Designing a minibinder for a peptidase S53 activation domain-containing protein

The target, a peptidase S53 activation domain-containing protein from a Chloroflexota bacterium: MATRAIGPTHPDERIELSVLLKPPRELEELEARLDQGLPPLSREEYAVRYGADPADVARVEAFARAHGLQVIESSPARRTVRLAGTAGDVAALFGTQLVEYRSDEGTRFRAPTGPIHIPDELEDVVQAVFGLDTRPVARRRALG

The starting binder: MKEISKETYKKVVKNIIITMKLMAFWVEEENKEEFEEIYEKLQKLYEQLKELVKNDEEDEELISRVDKVVQRFFEIEKKV

Predicted starting complex, target first:
Amino acid sequence: MATRAIGPTHPDERIELSVLLKPPRELEELEARLDQGLPPLSREEYAVRYGADPADVARVEAFARAHGLQVIESSPARRTVRLAGTAGDVAALFGTQLVEYRSDEGTRFRAPTGPIHIPDELEDVVQAVFGLDTRPVARRRALG
Amino acid sequence: MKEISKETYKKVVKNIIITMKLMAFWVEEENKEEFEEIYEKLQKLYEQLKELVKNDEEDEELISRVDKVVQRFFEIEKKV
């Protein structure tokens, strides 16, 4: 599918994104457990042991609100804070630029044109940001 | 303000792989939406990772792990 940049995302456009918080402990120990054939953690046990510290979630919420964003939902269990804000505010907050694209078929999406940055105030708690790129995800078929 | 490093992207991909392996044991009707959401995140990061590590032979194993997890995701999706 061919795509073309059509211009910057309008700075007043409302967009949604998710912030992923760092896990409190390394997930590799879970993989080792699974590889050994040991019983997997329940969803509830996983949330307790690998969920985000509520204090860290609160830090992300407060920082986002201070920068004009709205908290849509927070999940310590999934280490995720869902946010909304204008494209201008979001691009400034995460140190990137957002651009609109269009396919020959007329599908539109937005994506960052460069690296995403984490504010220094959140560096110790935020691991990644999702939702700035709305390009449709291609489905993949496994070949044995 | 700090750019997200290549090592951070690799860590997130590894964490998503582990999470998807774990979720395969939790496969329930109410988990389907969450499973698709994390799959979409994995695909976004996987494309970025391929660009970032294009000439790094040490990361070929990580790419292979992503392919295996994606294969299992499609197998789970079909069973529902």

All structures and outcomes here are a model's predictions, and none has been measured.

1. Q: Is the candidate with E40Y and Q71K a downgrade from the incumbent, the best design so far? A: No, it is predicted to be a lateral move, so the starting binder stays. Tyrosine at binder position 40, in helix 2, rests against target V137 just as glutamate did. In helix 3, K71 gives up the glutamine's contact with target A142.

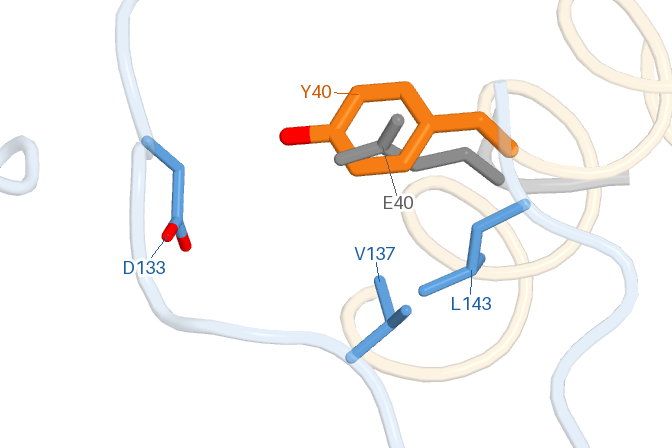
E40Y beside target D133, V137 and L143, with the old side chain gray, the new one orange and target residues blue. The close-ups each come from a single predicted structure, whose polar contacts are dashed; a bond that most other predictions lack is treated as absent in the text.

2. Q: What do T8N, I18V, E34Y and E77Q together mean for binding? A: Predicted binding is unaltered, and the incumbent stays. In helix 1, N8 adds a hydrogen bond to the backbone of target Q127, and the smaller V18 still reaches target L27, L30 and E31. Y34 keeps touching target R78 but cannot make the glutamate's salt bridge to target R43, while Q77 drops a faint contact with target R139. Gains and losses may cancel.

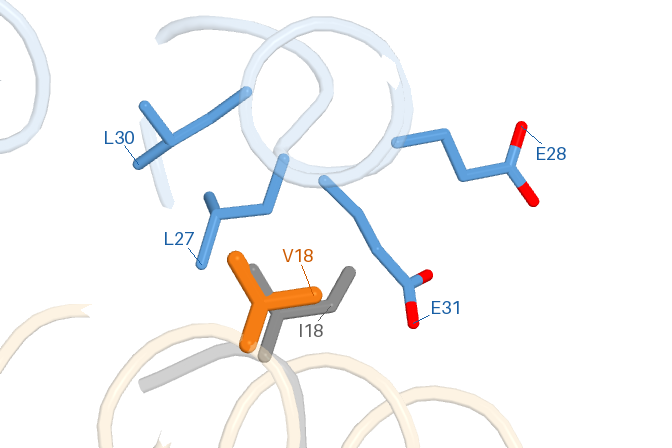
I18V beside target L27, E28, L30 and E31.

3. Q: Can I order M1Q with K14M without worrying about losing binding? A: Yes, binding is expected to hold steady, though the incumbent remains. Q1 gives up methionine's packing against target F94, G95 and P119, but keeps the backbone hydrogen bond to target D120 and adds a bond to the backbone of target A92. Binder position 14 only grazes the target with either side chain.

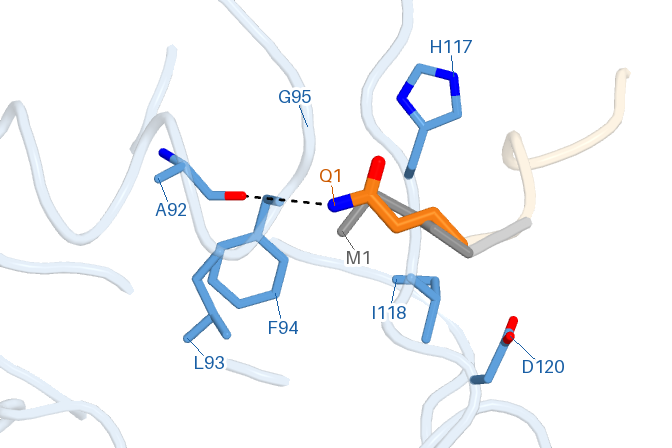
M1Q with nearby target residues including A92, F94, H117 and D120.

4. Q: Do K44R and F74Y compromise binding? A: No, modelled binding is intact, and the incumbent is unchanged. Arginine at binder position 44 preserves the positive charge, the salt bridge to target D133 and the hydrogen bonds to the backbone of target D133 and R135. Y74 touches target A142, where phenylalanine lay along target R139 to R141.

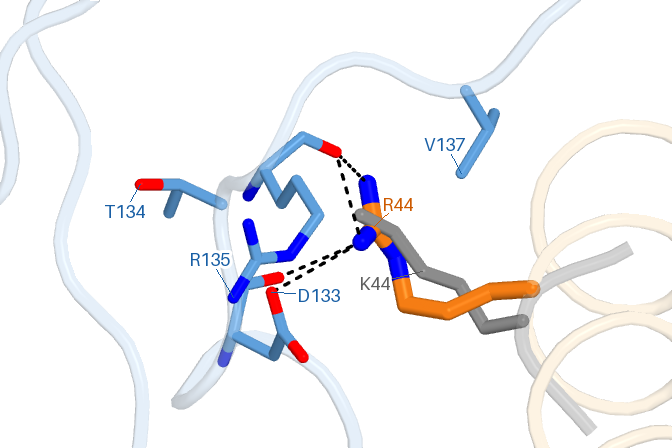
K44R beside target D133, T134, R135 and V137.

5. Q: Is the candidate with I4Q, L22E, E34P and R65I worth synthesizing for tighter binding? A: No, it is predicted to bind far worse and is discarded. The model cannot place it reliably, so only the old contacts offer clues. Binder I4 lay against target I116 and I118, and binder L22 against target L34, P40 and Y46, mostly greasy surfaces that suit polar replacements poorly. Binder E34 and R65 made salt bridges to target R43 and E31, and proline could also disrupt helix 2. No single swap can be blamed.

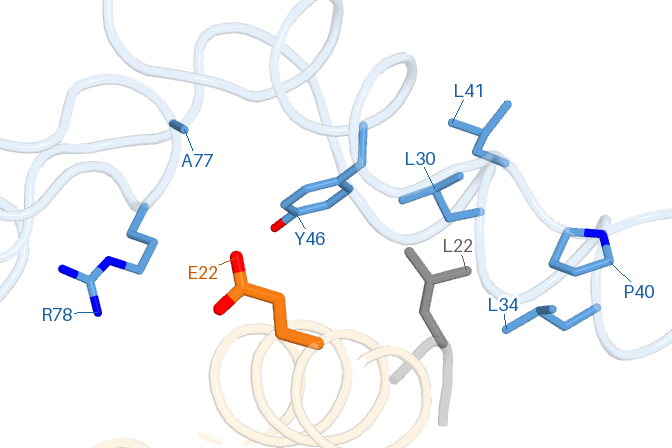
L22E, laid onto the earlier design's pose, near target L30, L34, P40, L41 and Y46.

6. Q: Should K2E count as a step down from the incumbent? A: No, the prediction is essentially level, and the swap is not kept. Binder position 2 loses its salt bridge to target E123 and now puts a negative charge near both that residue and target D120. Its backbone still hydrogen-bonds to that of target I118, which suggests that the main chain matters more here than the charge.

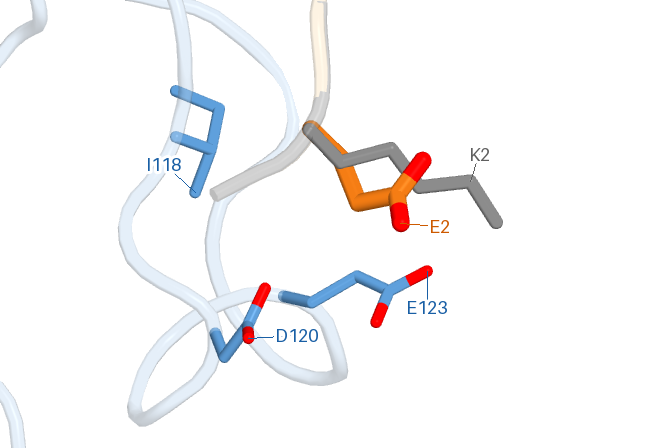
K2E beside target I118, D120 and E123.

7. Q: How does binding respond to M1A, K2L, E3P and K11L? A: It is computed to be about the same, so the incumbent holds. A1 and L2 shed their side-chain contacts yet retain backbone hydrogen bonds to target D120 and I118. P3 touches target P115 and H117, as glutamate did. L11 gives up lysine's salt bridges to target E26 and E28. The binder's opening loop again appears tolerant while its backbone bonds survive.

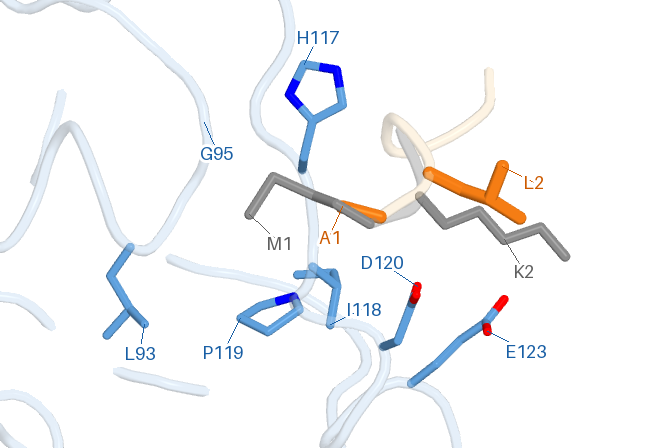
M1A and K2L near target residues including H117, I118, D120 and E123.

8. Q: Can I order K11I without putting binding at risk? A: Yes, predicted binding holds, with no gain to carry forward. Isoleucine cannot pair with target E26 and E28 as lysine did, and merely brushes target Q127. This lone swap suggests that those salt bridges add little, perhaps because water competes well for the charges.

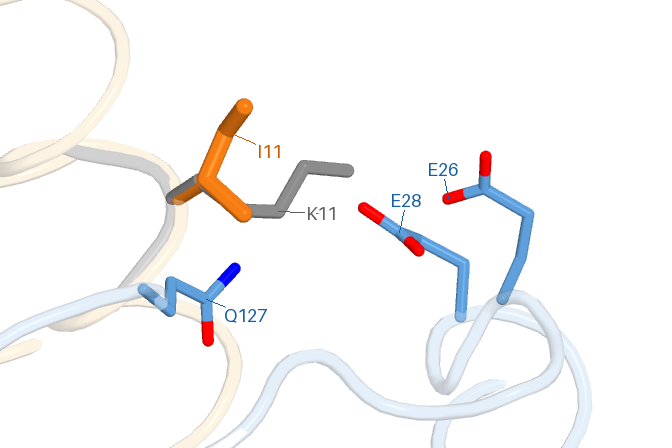
K11I with target E26, E28 and Q127.

9. Q: Is binding compromised by K2R, N15D, L22E and Q43L? A: No, it is predicted to be about the same, and the incumbent stays. The binder shifts, and R2 loses the lysine's links to target I118 and E123. D15 still meets target L27, and L43, like the glutamine before it, hardly engages the target. E22 keeps contact with target L34 and P40 but leaves Y46. Since L22E is tolerated here, it may not explain candidate 5 by itself.

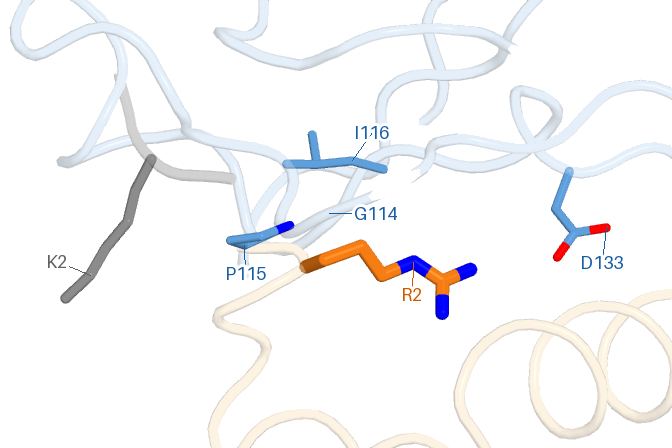
K2R, with the old binder laid onto the new pose, near target G114, P115, I116 and D133.

10. Q: If I want tighter binding, should I make the candidate with I18K, Q43L, L45I and E77Y? A: No, its predicted binding is far weaker, and it is set aside. No dependable pose emerges. Binder I18 sat against target L27, L30 and E31, and a charge beside those leucines is a plausible cause. However, L45I also alters a contact with target F130, so the blame is uncertain. Binder Q43 and E77 made only marginal contacts.

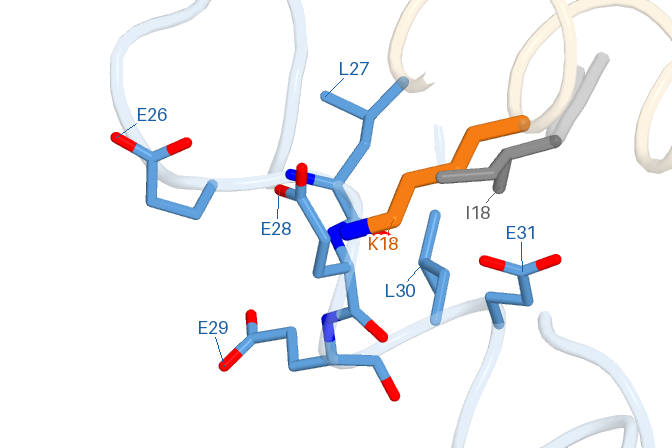
I18K, laid onto the earlier design's pose, near target L27, E28, L30 and E31.

11. Q: Is the candidate with M1S, E34Q, K41I and E51Q a downgrade? A: No, it is a large predicted upgrade and becomes the incumbent, with all four swaps carried forward. S1 keeps only the backbone bond to target D120. Q34 hydrogen-bonds to target R43 in place of a salt bridge, I41 touches target R78 where lysine touched F130, and Q51 comes just within reach of target F130, G131 and D133. As the pose shifts, binder E37 pairs with target R43 and binder Q48 meets target F130. The reseating of helix 2 may underlie the gain, but no swap is isolated.

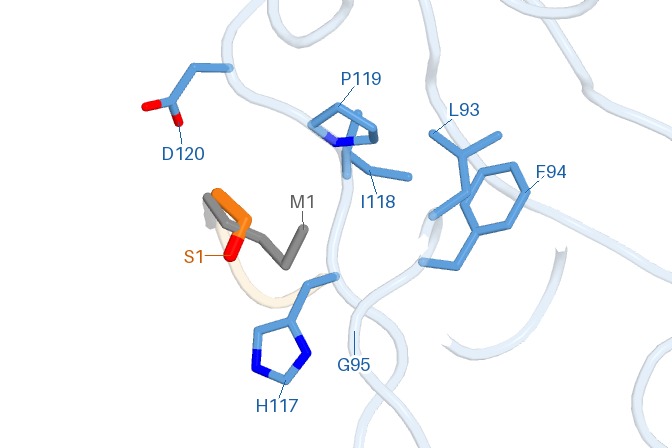
M1S with nearby target residues including F94, H117, P119 and D120.

12. Q: What is the consequence of Q48E for binding? A: Predicted binding is greatly enhanced, making this the new incumbent. Binder Q48 lay against target F130, whereas E48 has no lasting target contact. The binder moves again: its Q34 and E37 let go of target R43, its T8 and Y9 settle against target Q127 and F130, and its S64, in helix 3, hydrogen-bonds to target D133. A charge is a poor partner for a phenyl ring, so the swap may work by discouraging the old pose in favor of a better one.

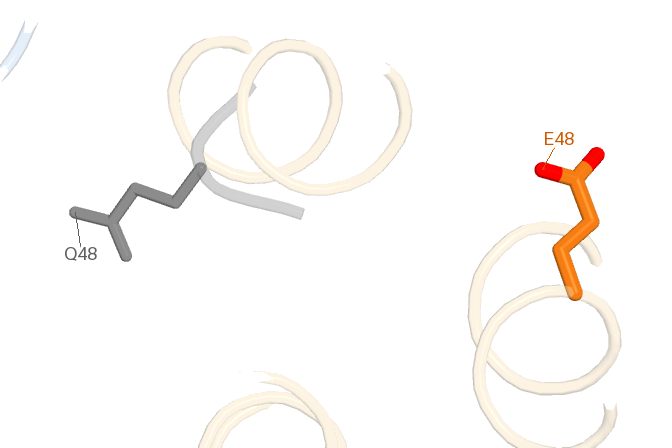
Q48E, with the old binder laid onto the new pose and no target residue close enough to draw.

13. Q: Can I order K2R with K44E without fear of losing binding? A: Yes, binding is expected to improve, and both swaps enter the incumbent. R2 matches lysine's backbone bond to target I118 and its contact with target E123. Binder position 44 is now away from the target with either side chain, so these local contacts do not explain the gain. Elsewhere, helix 1 adds a salt bridge from K14 to target E31, along with contacts from T19 to target Y46 and from L22 to target L41.

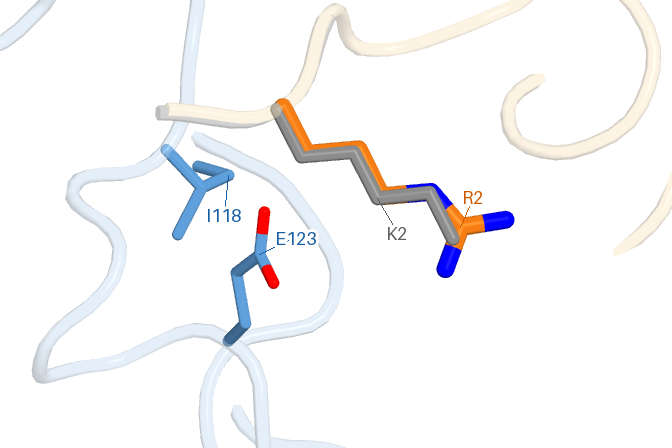
K2R beside target I118 and E123.

14. Q: Do I18A, E37L, I41M and V70L harm binding? A: Yes, severely in the prediction, so the incumbent stands. A18 keeps touching target E31 but loses isoleucine's reach to target L27 and L30, and L70 loses valine's contact with target F130. In helix 2, previously free at these positions, M41 now meets target L20 and F130, and L37 skims target S18, R78 and T80. The pose shifts, taking binder Y9 off target F130. Lost hydrophobic packing and renewed competition from helix 2 could both contribute.

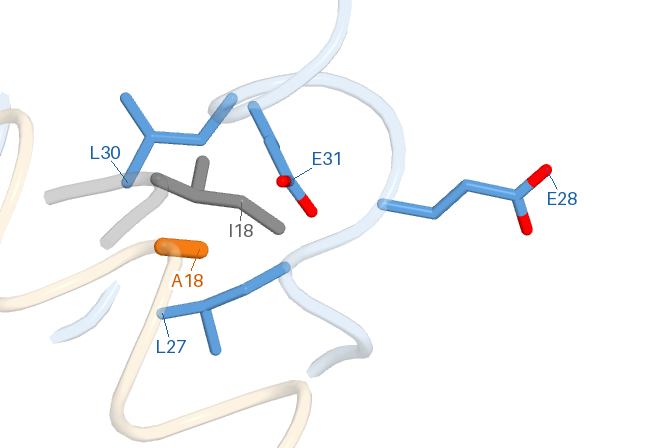
I18A beside target L27, E28, L30 and E31.

15. Q: Would the candidate with I4V, V12Y, E44F and K78R be worth making for a tighter grip? A: No, it is modelled as binding far worse and is dropped. V4 keeps its backbone bond to target I116 but, of isoleucine's packing partners I116, I118 and A128, retains only I118. Y12 still meets target Q127 and F130 and adds A128, yet loses valine's contact with L20, perhaps because the ring is too bulky. F44 newly touches target R139. Arginine at binder position 78 loses the salt bridge to target E73 and lies near the like-charged target R82. Any of these could share the cost.

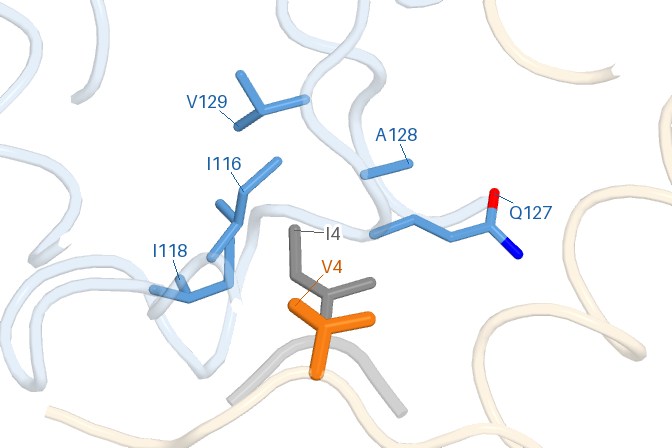
I4V beside target I116, I118, Q127, A128 and V129.

16. Q: Are V12A and E44F a step down from the incumbent? A: Yes, they are a predicted downgrade, and neither is kept. Binder V12 nestled against target L20, Q127 and F130, which alanine can scarcely reach. F44 finds target R141 and L143, where glutamate had no partner. Valine may be the best-fitting size tried at position 12, but both replacements came with E44F, which could itself be harmful.

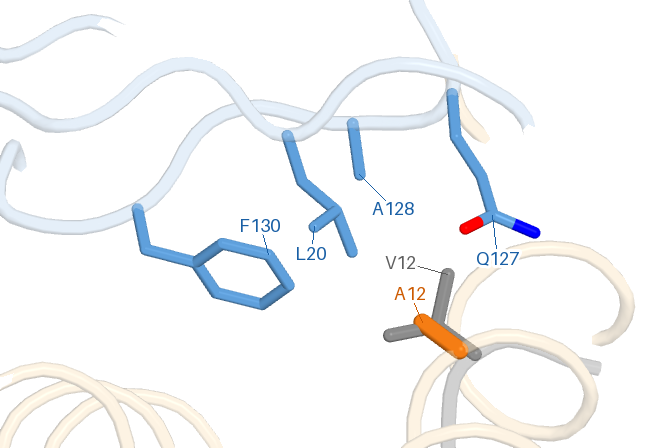
V12A beside target L20, Q127, A128 and F130.

17. Q: What do K11S and L22M do to binding? A: They leave it essentially unaltered in the model, and the incumbent stays. S11 forgoes the salt bridges to target E26 and E28, echoing the tolerance seen with K11I. M22 is hydrophobic like leucine and still covers target L30, L34, P40 and L41, losing only Y46.

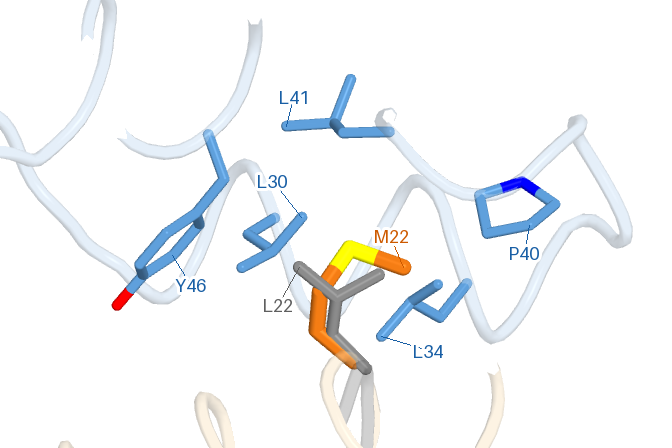
L22M beside target L30, L34, P40, L41 and Y46.

The best design is candidate 13, which carries M1S, K2R, E34Q, K41I, K44E, Q48E and E51Q. It has a confidently modelled interface and is predicted to bind far better than the starting binder.

Its sequence: SREISKETYKKVVKNIIITMKLMAFWVEEENKEQFEEIYEILQELYEELKQLVKNDEEDEELISRVDKVVQRFFEIEKKV

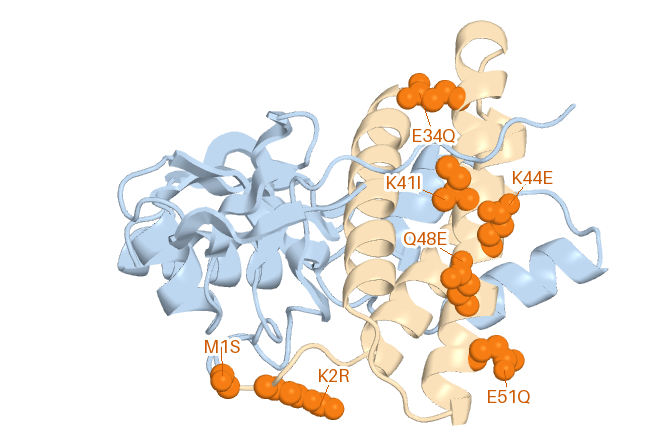
The whole final complex, with the target pale blue, the binder pale orange and side chains that differ from the start as orange spheres.

The predictions favor a binder that meets this target with its opening loop and helices 1 and 3. The loop makes backbone hydrogen bonds to target I116, I118 and D120. Side chains at binder positions 1 to 3 can vary, while isoleucine appears to suit position 4.

Hydrophobic packing seems to carry much of the rest. Binder Y9, V12, V70 and F74 gather around target F130, with V12 and F74 also reaching target L20. Binder I18 covers target L27 and L30, and valine was tolerated there in the starting pose. Leucine or methionine at binder position 22 fits the patch around target L34 and P40, and binder W26 lies against target R43 and Y46. Polar links include binder K14 and K21 to target E31, S64 to target D133, and K78 to target E73. The salt bridges of binder K11 look dispensable.

The predictions also favor glutamate at binder position 48, the only swap to bring a gain alone, apparently by steering helix 2 away from target F130. They argue for caution with a polar residue at binder position 4, lysine or alanine at 18, a marked size change at 12, proline at 34, or added hydrophobic groups along helix 2 in the final pose, although each of these was tried only alongside other swaps.